Designing a helical minibinder against Nitrososphaerota shikimate kinase

A protein surface that mixes aliphatic side chains with charged ones poses a chemical problem: covering the hydrocarbon is favorable, but stripping water from the polar groups beside it has a cost unless they find new partners. The mostly helical site considered here, on shikimate kinase from Nitrososphaerota, is such a surface. All structures and effects on binding described here are computed, not measured, and reflect how a structure prediction model judges the interface.

Target sequence: MVRRGVGEAHGAVSIINAISTGFGGALGIDFYTRAYVEVVEGGETMLVNKDSVGDDSLVKEVVRTVSELAGVKGLGFRVTTQSDIPIAVGLKSSSSAAVSVGLAVLDALGETADIGAFLAAVAEASQRSGVSITGAIDDAAACMLGGIVLTDNYGRKILRHEAVDQDLAVVILIPAEKTYTKSFRRETLAPIRDLVMEAFKIAERRDYWRAMTLNGLLHAAALNLPTRPIIDALSAGALGAGVTGTGPAIAAITTQEYVEPVSAALSKHGKNIVVKRVVNPPTDGHDRHIKLG

Starting binder sequence: MRLTEAELRQRRREYRIGRRLLRREQAIARAYLRSPRGQSPRFRRNLGGVLDELRELSAAIDRAIREVERELRRVRRR

Backbone model:
């Protein structure tokens, strides 16, 4: 037992939001979360810096499920997280925190885990803490592995994992703080459920950026978020654009040539523009505690 | 599996809302395609393709509504 551990994860954006159908798609991007853990014998886990990513309930559940996966009971951890992911705007900060904490726990225990079992443990923690209805395996897998992932979240399965061969950027509009307070109810997405499933089928045919755009337009409509920024990004040359997660952030994927025009188009709708790169697998930096199949 | 009359009515309400949301998005996309703002051929292909997909979804939801209405008539026959 090493007693201290470090774990790392990236961020992600949605290709297909999984909430209404249970089927998801996500794309890894070069945001960064790092988690530090220290064993506390006698069993109580705590998140030291609550103003970072993650919350107490999620962190406690991740520690529990990953410790159990590793065959260890009765240990708590002192947990610290650091991240550059904007919180609660659809950029997957909770999944990034869950993955990084889980990897830090494995590191502190000196243990390894099968990738499928690890992601299932993270999904269970996300559901039990109330952070995710579906377990968010698409988001967790994208944050851990990079690339494009398609998932069956309730089935706990990765259906596809692929690299993005092009050198692509993601231009992100993060709206002003007033729009962050829009509440979300699961019933709000019921009218688009079957339409989102059709968008998922488009992603299954590898038309990822069209699927992302359809998903984004459907969620903008259902959640009463602006459609105009999405269309403006496409008009400026984006390959795809949409609401990520339940928003309010708008993500637009594009080639390097079009980063500036797309950024300019989105800046009409808010000052906070962030440009990120796609994170691809396999990268140097696969966590040594995860066994791939 | 058979749906109850109440479940069929709920599904019909949801489809009708979805259709209205979808038509709103189509109208916005069409208005953009009419704009003569020096749009690139890539933009016109991309948004045109998205609009084609939105039309396909509209046809699918119209079929779904007709099916629900058919099932409602069947259930309402005593």
């Amino acid at each position: 037992m090493v007693r201290r551990g470090v774990g790392e994860a990236h961020g992600a954006v949605s290709i297909i939001n999984a909430i209404s159908t249970g089927f998801g798609g996500a794309l890894g991007i070069d945001f960064y979360t790092r988690a530090y853990v220290e064993v506390v014998e006698g069993g109580e886990t705590m998140l030291v810096n609550k103003d970072s990513v993650g919350d107490d309930s999620l962190v406690k559940e991740v520690v529990r499920t990953v410790s159990e996966l590793a065959g260890v009971k009765g240990l708590g951890f002192r947990v610290t997280t650091q991240s550059d992911i904007p919180i609660a705007v659809g950029l997957k900060s909770s999944s990034s925190a869950a993955v990084s904490v889980g990897l830090a726990v494995l590191d502190a225990l000196g243990e390894t885990a099968d990738i499928g079992a690890f992601l299932a443990a993270v999904a269970e923690a996300s559901q039990r803490s109330g952070v995710s209805i579906t377990g968010a395996i698409d988001d967790a897998a994208a944050c851990m592995l990079g690339g494009i992932v398609l998932t069956d979240n309730y089935g706990r399965k990765i259906l596809r994992h692929e690299a993005v061969d092009q050198d692509l950027a993601v231009v992100i509009l993060i709206p002003a703080e007033k729009t962050y307070t829009k509440s979300f109810r699961r019933e709000t997405l019921a009218p688009i459920r079957d339409l989102v499933m059709e968008a998922f089928k488009i992603a299954e045919r590898r038309d990822y950026w069209r699927a992302m755009t359809l998903n984004g337009l459907l969620h903008a409509a259902a959640l009463n978020l602006p459609t105009r920024p999405i269309i403006d990004a496409l008009s400026a040359g984006a390959l795809g654009a949409g609401v990520t997660g339940t928003g309010p952030a708008i993500a637009a994927i594009t080639t390097q040539e079009y980063v500036e025009p797309v950024s300019a188009a989105l800046s009409k709708h808010g000052k906070n523009i962030v440009v990120k790169r796609v994170v691809n697998p396999p990268t140097d930096g696969h966590d040594r505690h995860i066994k791939l199949g | 599996m058979r749906l109850t009359e109440a479940e069929l009515r709920q599904r019909r309400r949801e489809y009708r809302i979805g259709r209205r949301l979808l038509r709103r998005e189509q109208a916005i996309a069409r208005a953009y395609l009419r704009s003569p703002r020096g749009q690139s051929p890539r933009f016109r292909r991309n948004l045109g393709g998205v609009l084609d997909e939105l039309r396909e979804l509209s046809a699918a939801i119209d079929r779904a509504i007709r099916e629900v209405e058919r099932e409602l008539r069947r259930v309402r026959r005593r």

The binder has 78 residues, so every higher residue number belongs to the target. Its first helix runs from target Ala190 and Pro191 past Ala221 to Ile231, and its second returns from Ser235 past Leu214 to Leu195. Each candidate adds mutations to the template, meaning the best design so far, which at first is the starting binder.

The first candidate carries Phe43Met and Leu47Ile, and the predicted effect is negative. In the second helix, Met43 keeps target Ser235 but gives up the phenyl ring's contact with Leu234. Ile47 reaches Leu234 as well as Ile231, apparently without making up for the ring, though either mutation could be responsible.

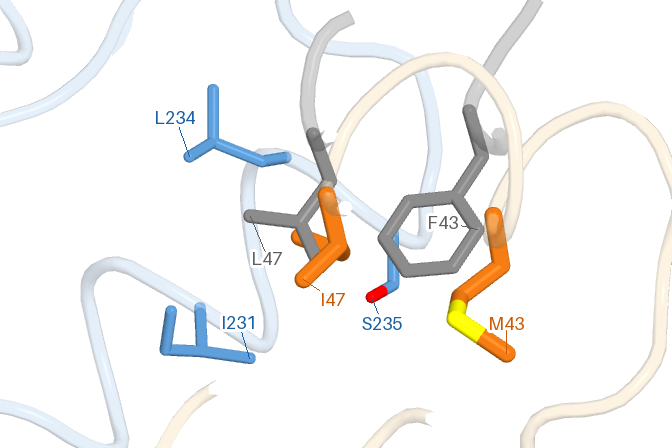
Phe43Met and Leu47Ile beside target Ile231, Leu234 and Ser235, with old side chains gray, new ones orange and target residues blue. Dashes in these pictures mark polar contacts in a single prediction; the text follows the consensus of the predictions, so the two can differ.

With Ile28Glu and Leu57Phe, the modelled interface improves. Leu57, in the second helix, touches target Leu195 and Glu198; phenylalanine keeps both and extends to Ala199, Ile202 and Leu214. In the first helix, residue 28 moves from Thr227 to Ile231. Fuller coverage of a hydrophobic patch by the ring is a plausible explanation, but its share cannot be separated from that of Glu28. Both mutations enter the template.

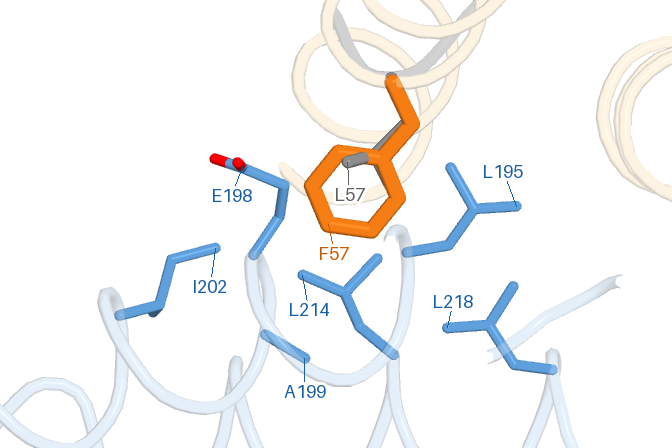
Leu57Phe among target Leu195, Glu198, Ala199, Ile202 and Leu214.

Glu14Ile and Tyr15Arg have a strongly negative predicted effect. In the template's first helix, Glu14 rests against target Ala190 and Tyr15 hydrogen-bonds to Asp194. Arginine could in principle pair with that aspartate, but the model cannot place this candidate reliably, so there are no new contacts to interpret.

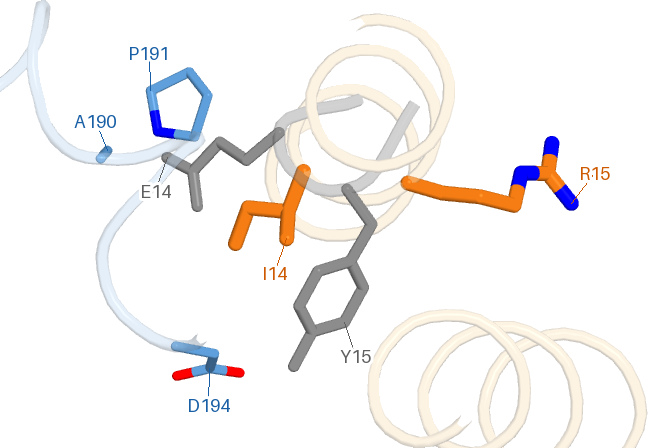
Glu14Ile and Tyr15Arg, laid onto the template's pose, near target Ala190, Pro191 and Asp194.

When Gly18Trp is paired with Phe43Leu, the modelled interface deteriorates sharply, leaving no dependable placement. Gly18 in the first helix only grazes target Pro191 and Leu195, and there may be no room for an indole there. The candidate also loses the ring that lies on Leu234 and Ser235, so the cause remains uncertain.

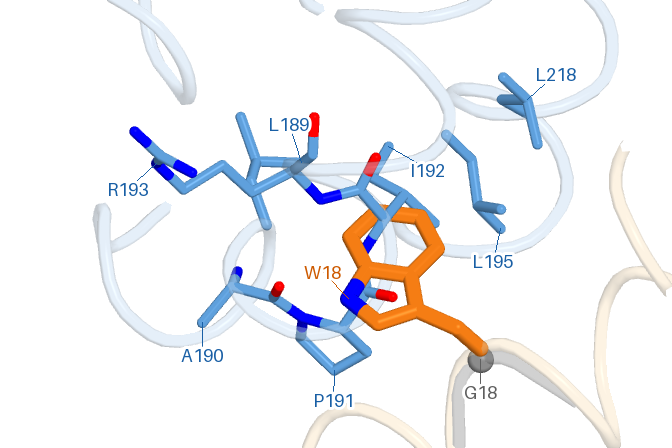
Gly18Trp, superimposed on the template's pose, near target Pro191, Ile192 and Leu195.

For Glu25Gln with Glu53Ile, the predicted effect is strongly negative. Gln25 in the first helix keeps target Leu217 and Ala221 and adds a hydrogen bond to the Leu217 backbone. Ile53 in the second keeps Ile202 and Leu214 and adds Arg210. These local contacts do not explain the decline. Changes elsewhere may contribute: binder Leu22 leaves Leu195, Phe57 leaves Ile202, and Arg37 approaches the like-charged Lys268.

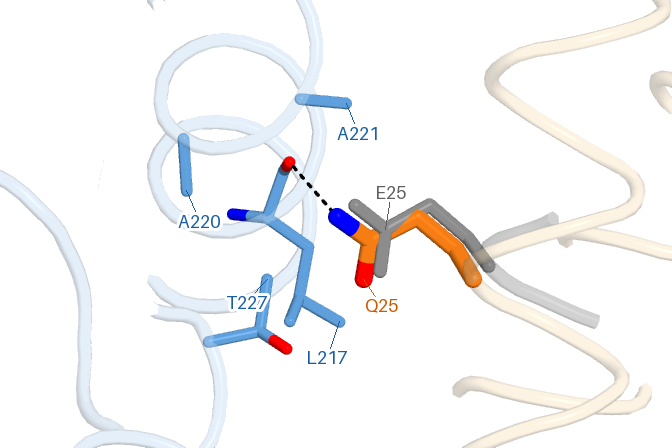
Glu25Gln beside target Leu217, Ala221 and Thr227.

Glu28Thr and Leu54Ile make the modelled interface deteriorate greatly. Glu28 lies against target Ile231, whereas threonine merely brushes Thr227. In the second helix, isoleucine all but loses the contact that Leu54 makes with Leu214. Both new residues branch at the beta carbon, which probably reduces their reach here and suits a helix less well.

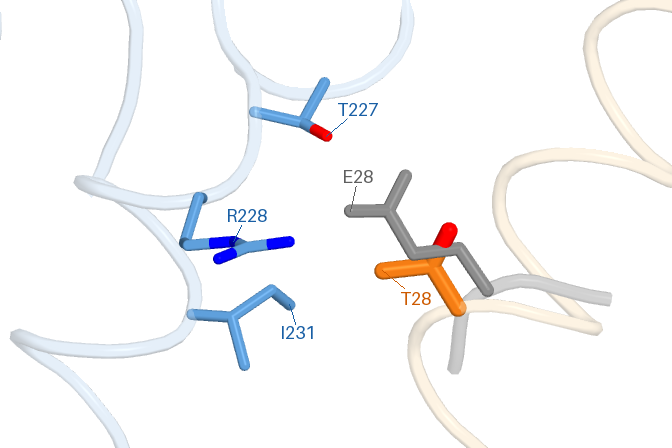
Glu28Thr near target Thr227, Arg228 and Ile231.

Arg42Tyr with Leu54Phe has an essentially neutral predicted effect, and the template stays. Early in the second helix, Tyr42 trades arginine's hydrogen bond to target Tyr258 for contact with Gly237 and a hydrogen bond to the Ala238 backbone. Phe54 reaches beyond Leu214 to Leu217 and Leu218. The rings seem to be accommodated, but their extra contacts bring no net gain.

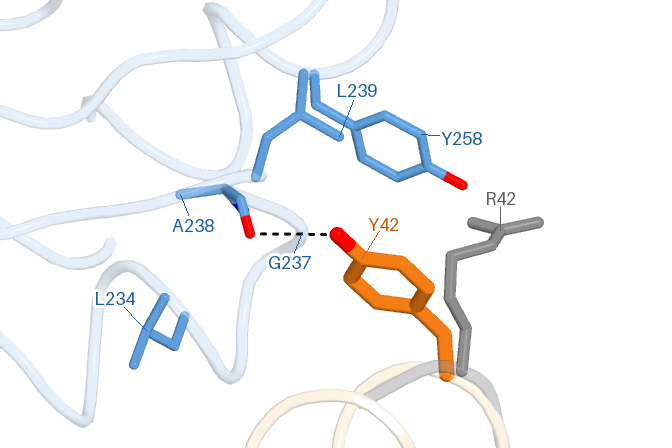
Arg42Tyr beside target Gly237, Ala238 and Tyr258.

The next candidate carries Arg37Leu and Asn46Val, and the predicted effect is positive. Arg37, in the loop between the helices, has no stable partner, while leucine settles against target Ser235. In the second helix, valine turns asparagine's glancing approach to Leu234 into packing. Binder Arg42 also gains a hydrogen bond to the Gly237 backbone. Both new side chains are probably cheaper to bury than the polar ones they replace, and both are carried forward.

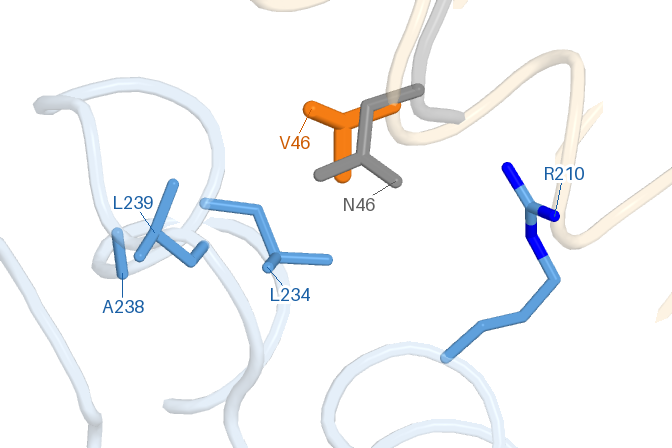
Asn46Val among target Arg210, Leu234, Ala238 and Leu239.

With Leu21Ala and Glu25Gln, the modelled interface deteriorates markedly. Leu21 in the first helix covers target Ala221 and Ala222, but alanine reaches only Ala221. Binder Leu37 leaves Ser235, and Phe57 exchanges Ala199 and Ile202 for Leu218. Gln25 again hydrogen-bonds to the Leu217 backbone. Its presence in two poor candidates casts suspicion on it, although neither isolates it.

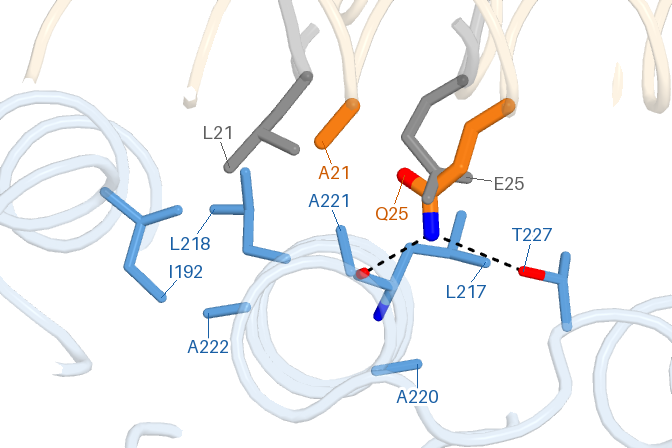
Leu21Ala and Glu25Gln near target Leu217, Leu218, Ala221 and Ala222.

Ile17Asn and Tyr32Lys give a strongly negative predicted effect, with no trustworthy arrangement of the complex. In the template's first helix, Ile17 sits on target Pro191 and Tyr32 lies against Arg228 and Ile231. A small amide and a flexible cation plausibly make poor substitutes for these two well-separated packing surfaces.

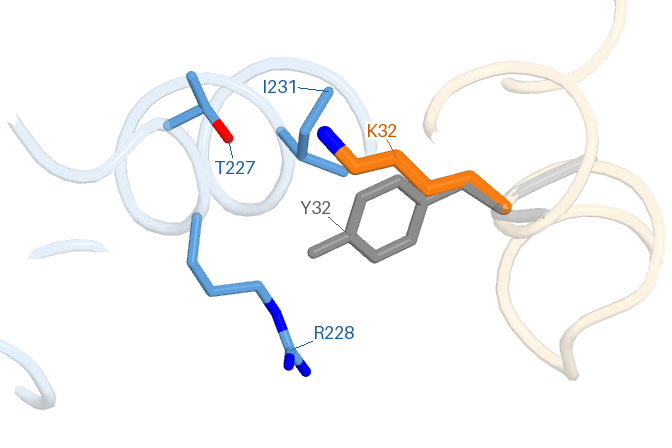
Tyr32Lys, laid onto the template's pose, beside target Thr227, Arg228 and Ile231.

Ile17Leu and Leu37Met leave the modelled interface about as good as before, and neither is kept. Leu17 still meets target Pro191, while Met37 loses Ser235. The binder shifts, gaining a salt bridge from Glu53 to Arg210 but losing contacts such as Leu21 with Ala222 and Leu22 with Leu195. The gains and losses appear to cancel.

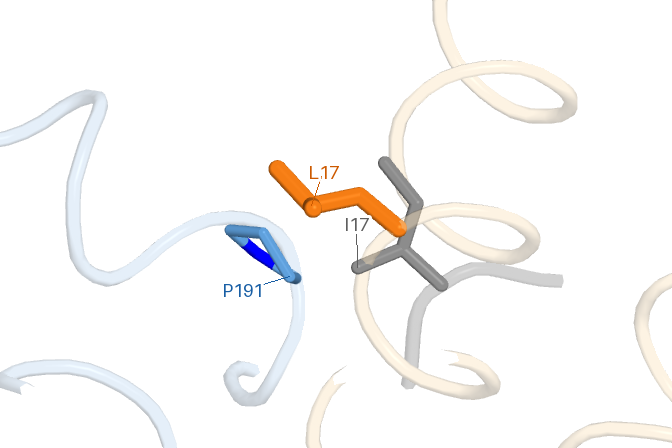
Ile17Leu next to target Pro191.

On introducing Glu25Leu and Ile61Thr, the modelled interface improves. Leu25 retains target Leu217 and Ala221 and adds Leu218, surroundings that should suit hydrocarbon better than a carboxylate. Thr61 in the second helix largely withdraws from Leu195. Elsewhere, binder Glu28 and Leu47 pick up Ile231, and Tyr32 hydrogen-bonds to Asp232. Neither mutation is tested alone, and both join the template.

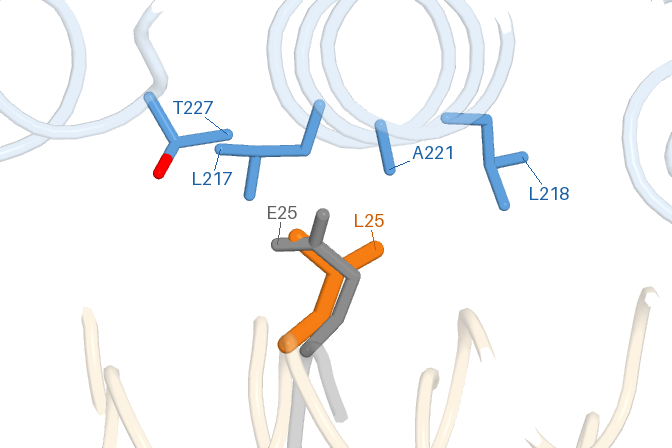
Glu25Leu among target Leu217, Leu218, Ala221 and Thr227.

For Tyr32Gln with Phe43Tyr, the predicted effect is negative. Gln32 keeps target Arg228 and Ile231 but hydrogen-bonds to Ser235 in place of Asp232. Tyr43 touches Ser235 and Ala236, abandoning Ile231 and Leu234, and binder Val46 and Leu47 also lose their hold on that aliphatic pair. The added hydroxyl may steer the ring away from the nonpolar surface.

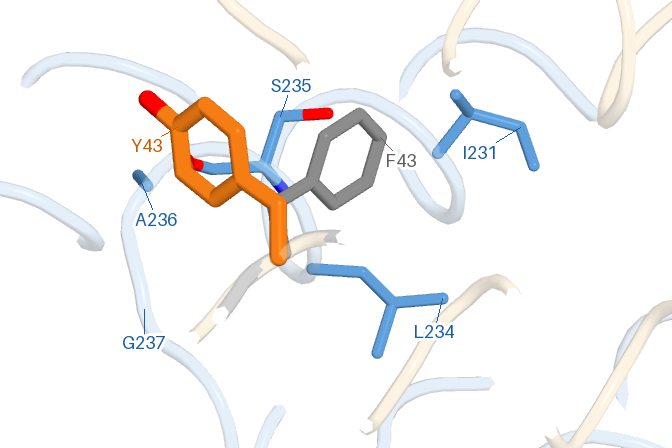
Phe43Tyr near target Ile231, Leu234, Ser235 and Ala236.

Combining Phe43Tyr with Leu47Tyr makes the modelled interface deteriorate. Tyr43 again loses target Ile231 and Leu234, and Tyr47 moves from Ile231 to Leu217 and Leu234. Binder Leu25 parts from Leu218 and Leu37 from Ser235, suggesting that the bulkier pair disturbs the surrounding fit.

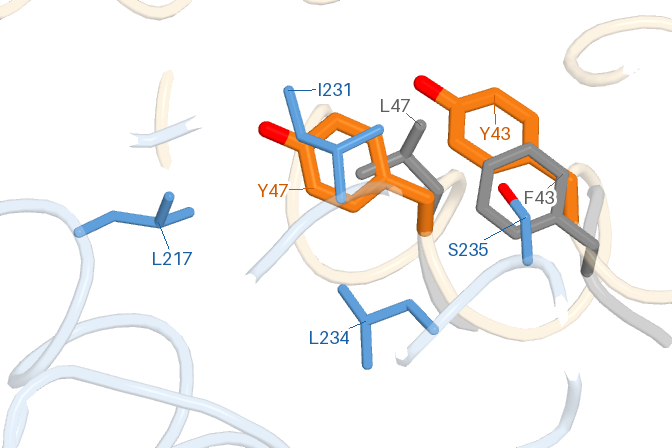
Phe43Tyr and Leu47Tyr beside target Leu217, Ile231, Leu234 and Ser235.

Leu25Met and Tyr32Met have a negative predicted effect. Met25 keeps target Leu217 and Ala221 but misses Leu218. Met32 still touches Ile231 but lacks tyrosine's hydrogen bonds to Arg228 and Asp232. Hydrophobic character alone therefore seems insufficient at one or both positions.

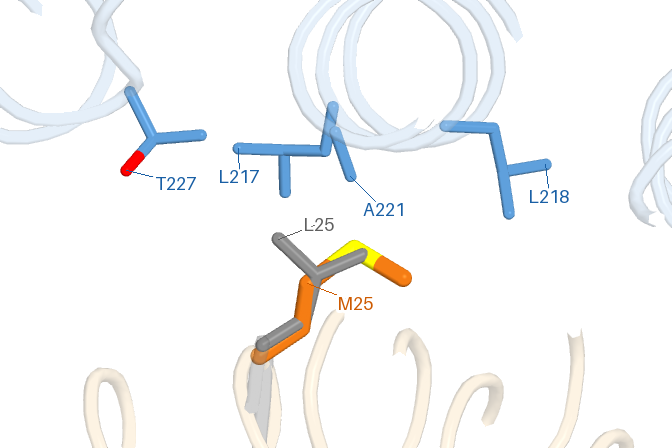
Leu25Met near target Leu217, Leu218 and Ala221.

With Glu28Lys and Phe57Leu, the modelled interface deteriorates severely. Lys28 preserves the template's hydrogen bond to target Thr227 but loses Ile231, and its positive charge may be unwelcome near Arg228. The smaller Leu57 no longer reaches Ile202. Binder Tyr32 also loses Asp232, Leu47 loses Ile231 and Glu53 loses Leu214, so the damage spans both helices.

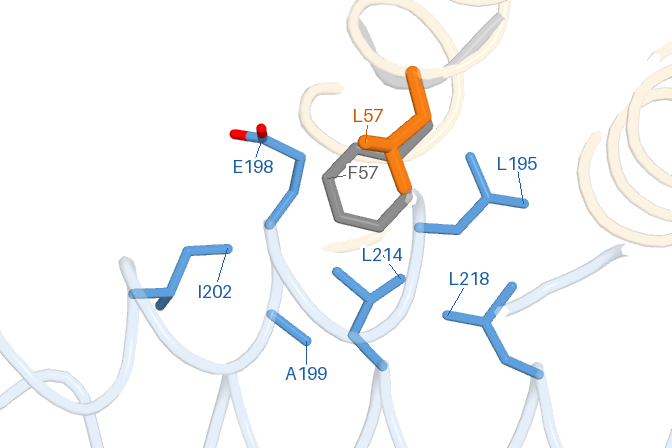
Phe57Leu among target Leu195, Glu198, Ile202 and Leu214.

The best design overall carries Glu25Leu, Ile28Glu, Arg37Leu, Asn46Val, Leu57Phe and Ile61Thr. Its interface is confidently predicted and is computed to be far better than that of the starting binder.

Final sequence: MRLTEAELRQRRREYRIGRRLLRRLQAEARAYLRSPLGQSPRFRRVLGGVLDELREFSAATDRAIREVERELRRVRRR

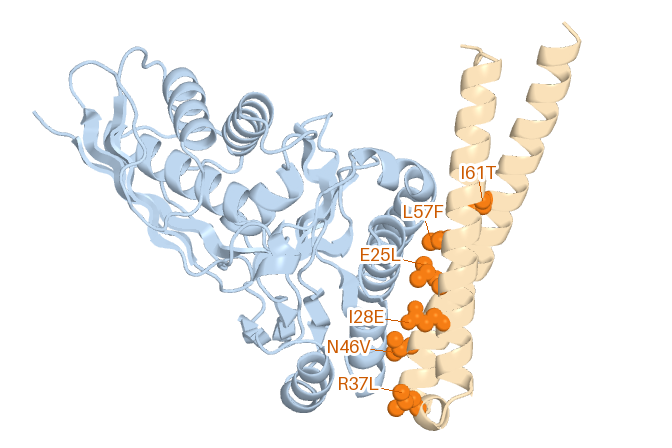
The whole final complex, with the target pale blue, the binder pale orange and side chains that differ from the start as orange spheres.

The predictions favor closely fitted nonpolar side chains over the target's aliphatic surface: binder Leu21 on Ala221 and Ala222, Leu25 on Leu217 and Leu218, leucine or possibly phenylalanine at 54 on Leu214, and Phe57 spanning Leu195, Ile202 and Leu214. Around the binder's loop, they favor Leu37, Phe43, Val46 and Leu47 over target Ile231, Leu234 and Ser235, while isoleucine or leucine at 17 covers Pro191. Polar groups fit where they have partners: binder Tyr15 with Asp194, Glu28 with Thr227, Tyr32 with Arg228 and Asp232, and Arg42 with the Gly237 backbone.

Because the mutations come in pairs, preferences at single positions are inferences. With that limit, the predictions argue against replacing binder Tyr15, Tyr32 or Phe43, shrinking residue 21 or 57, and placing tryptophan at 18, glutamine at 25, threonine or lysine at 28, or isoleucine at 54.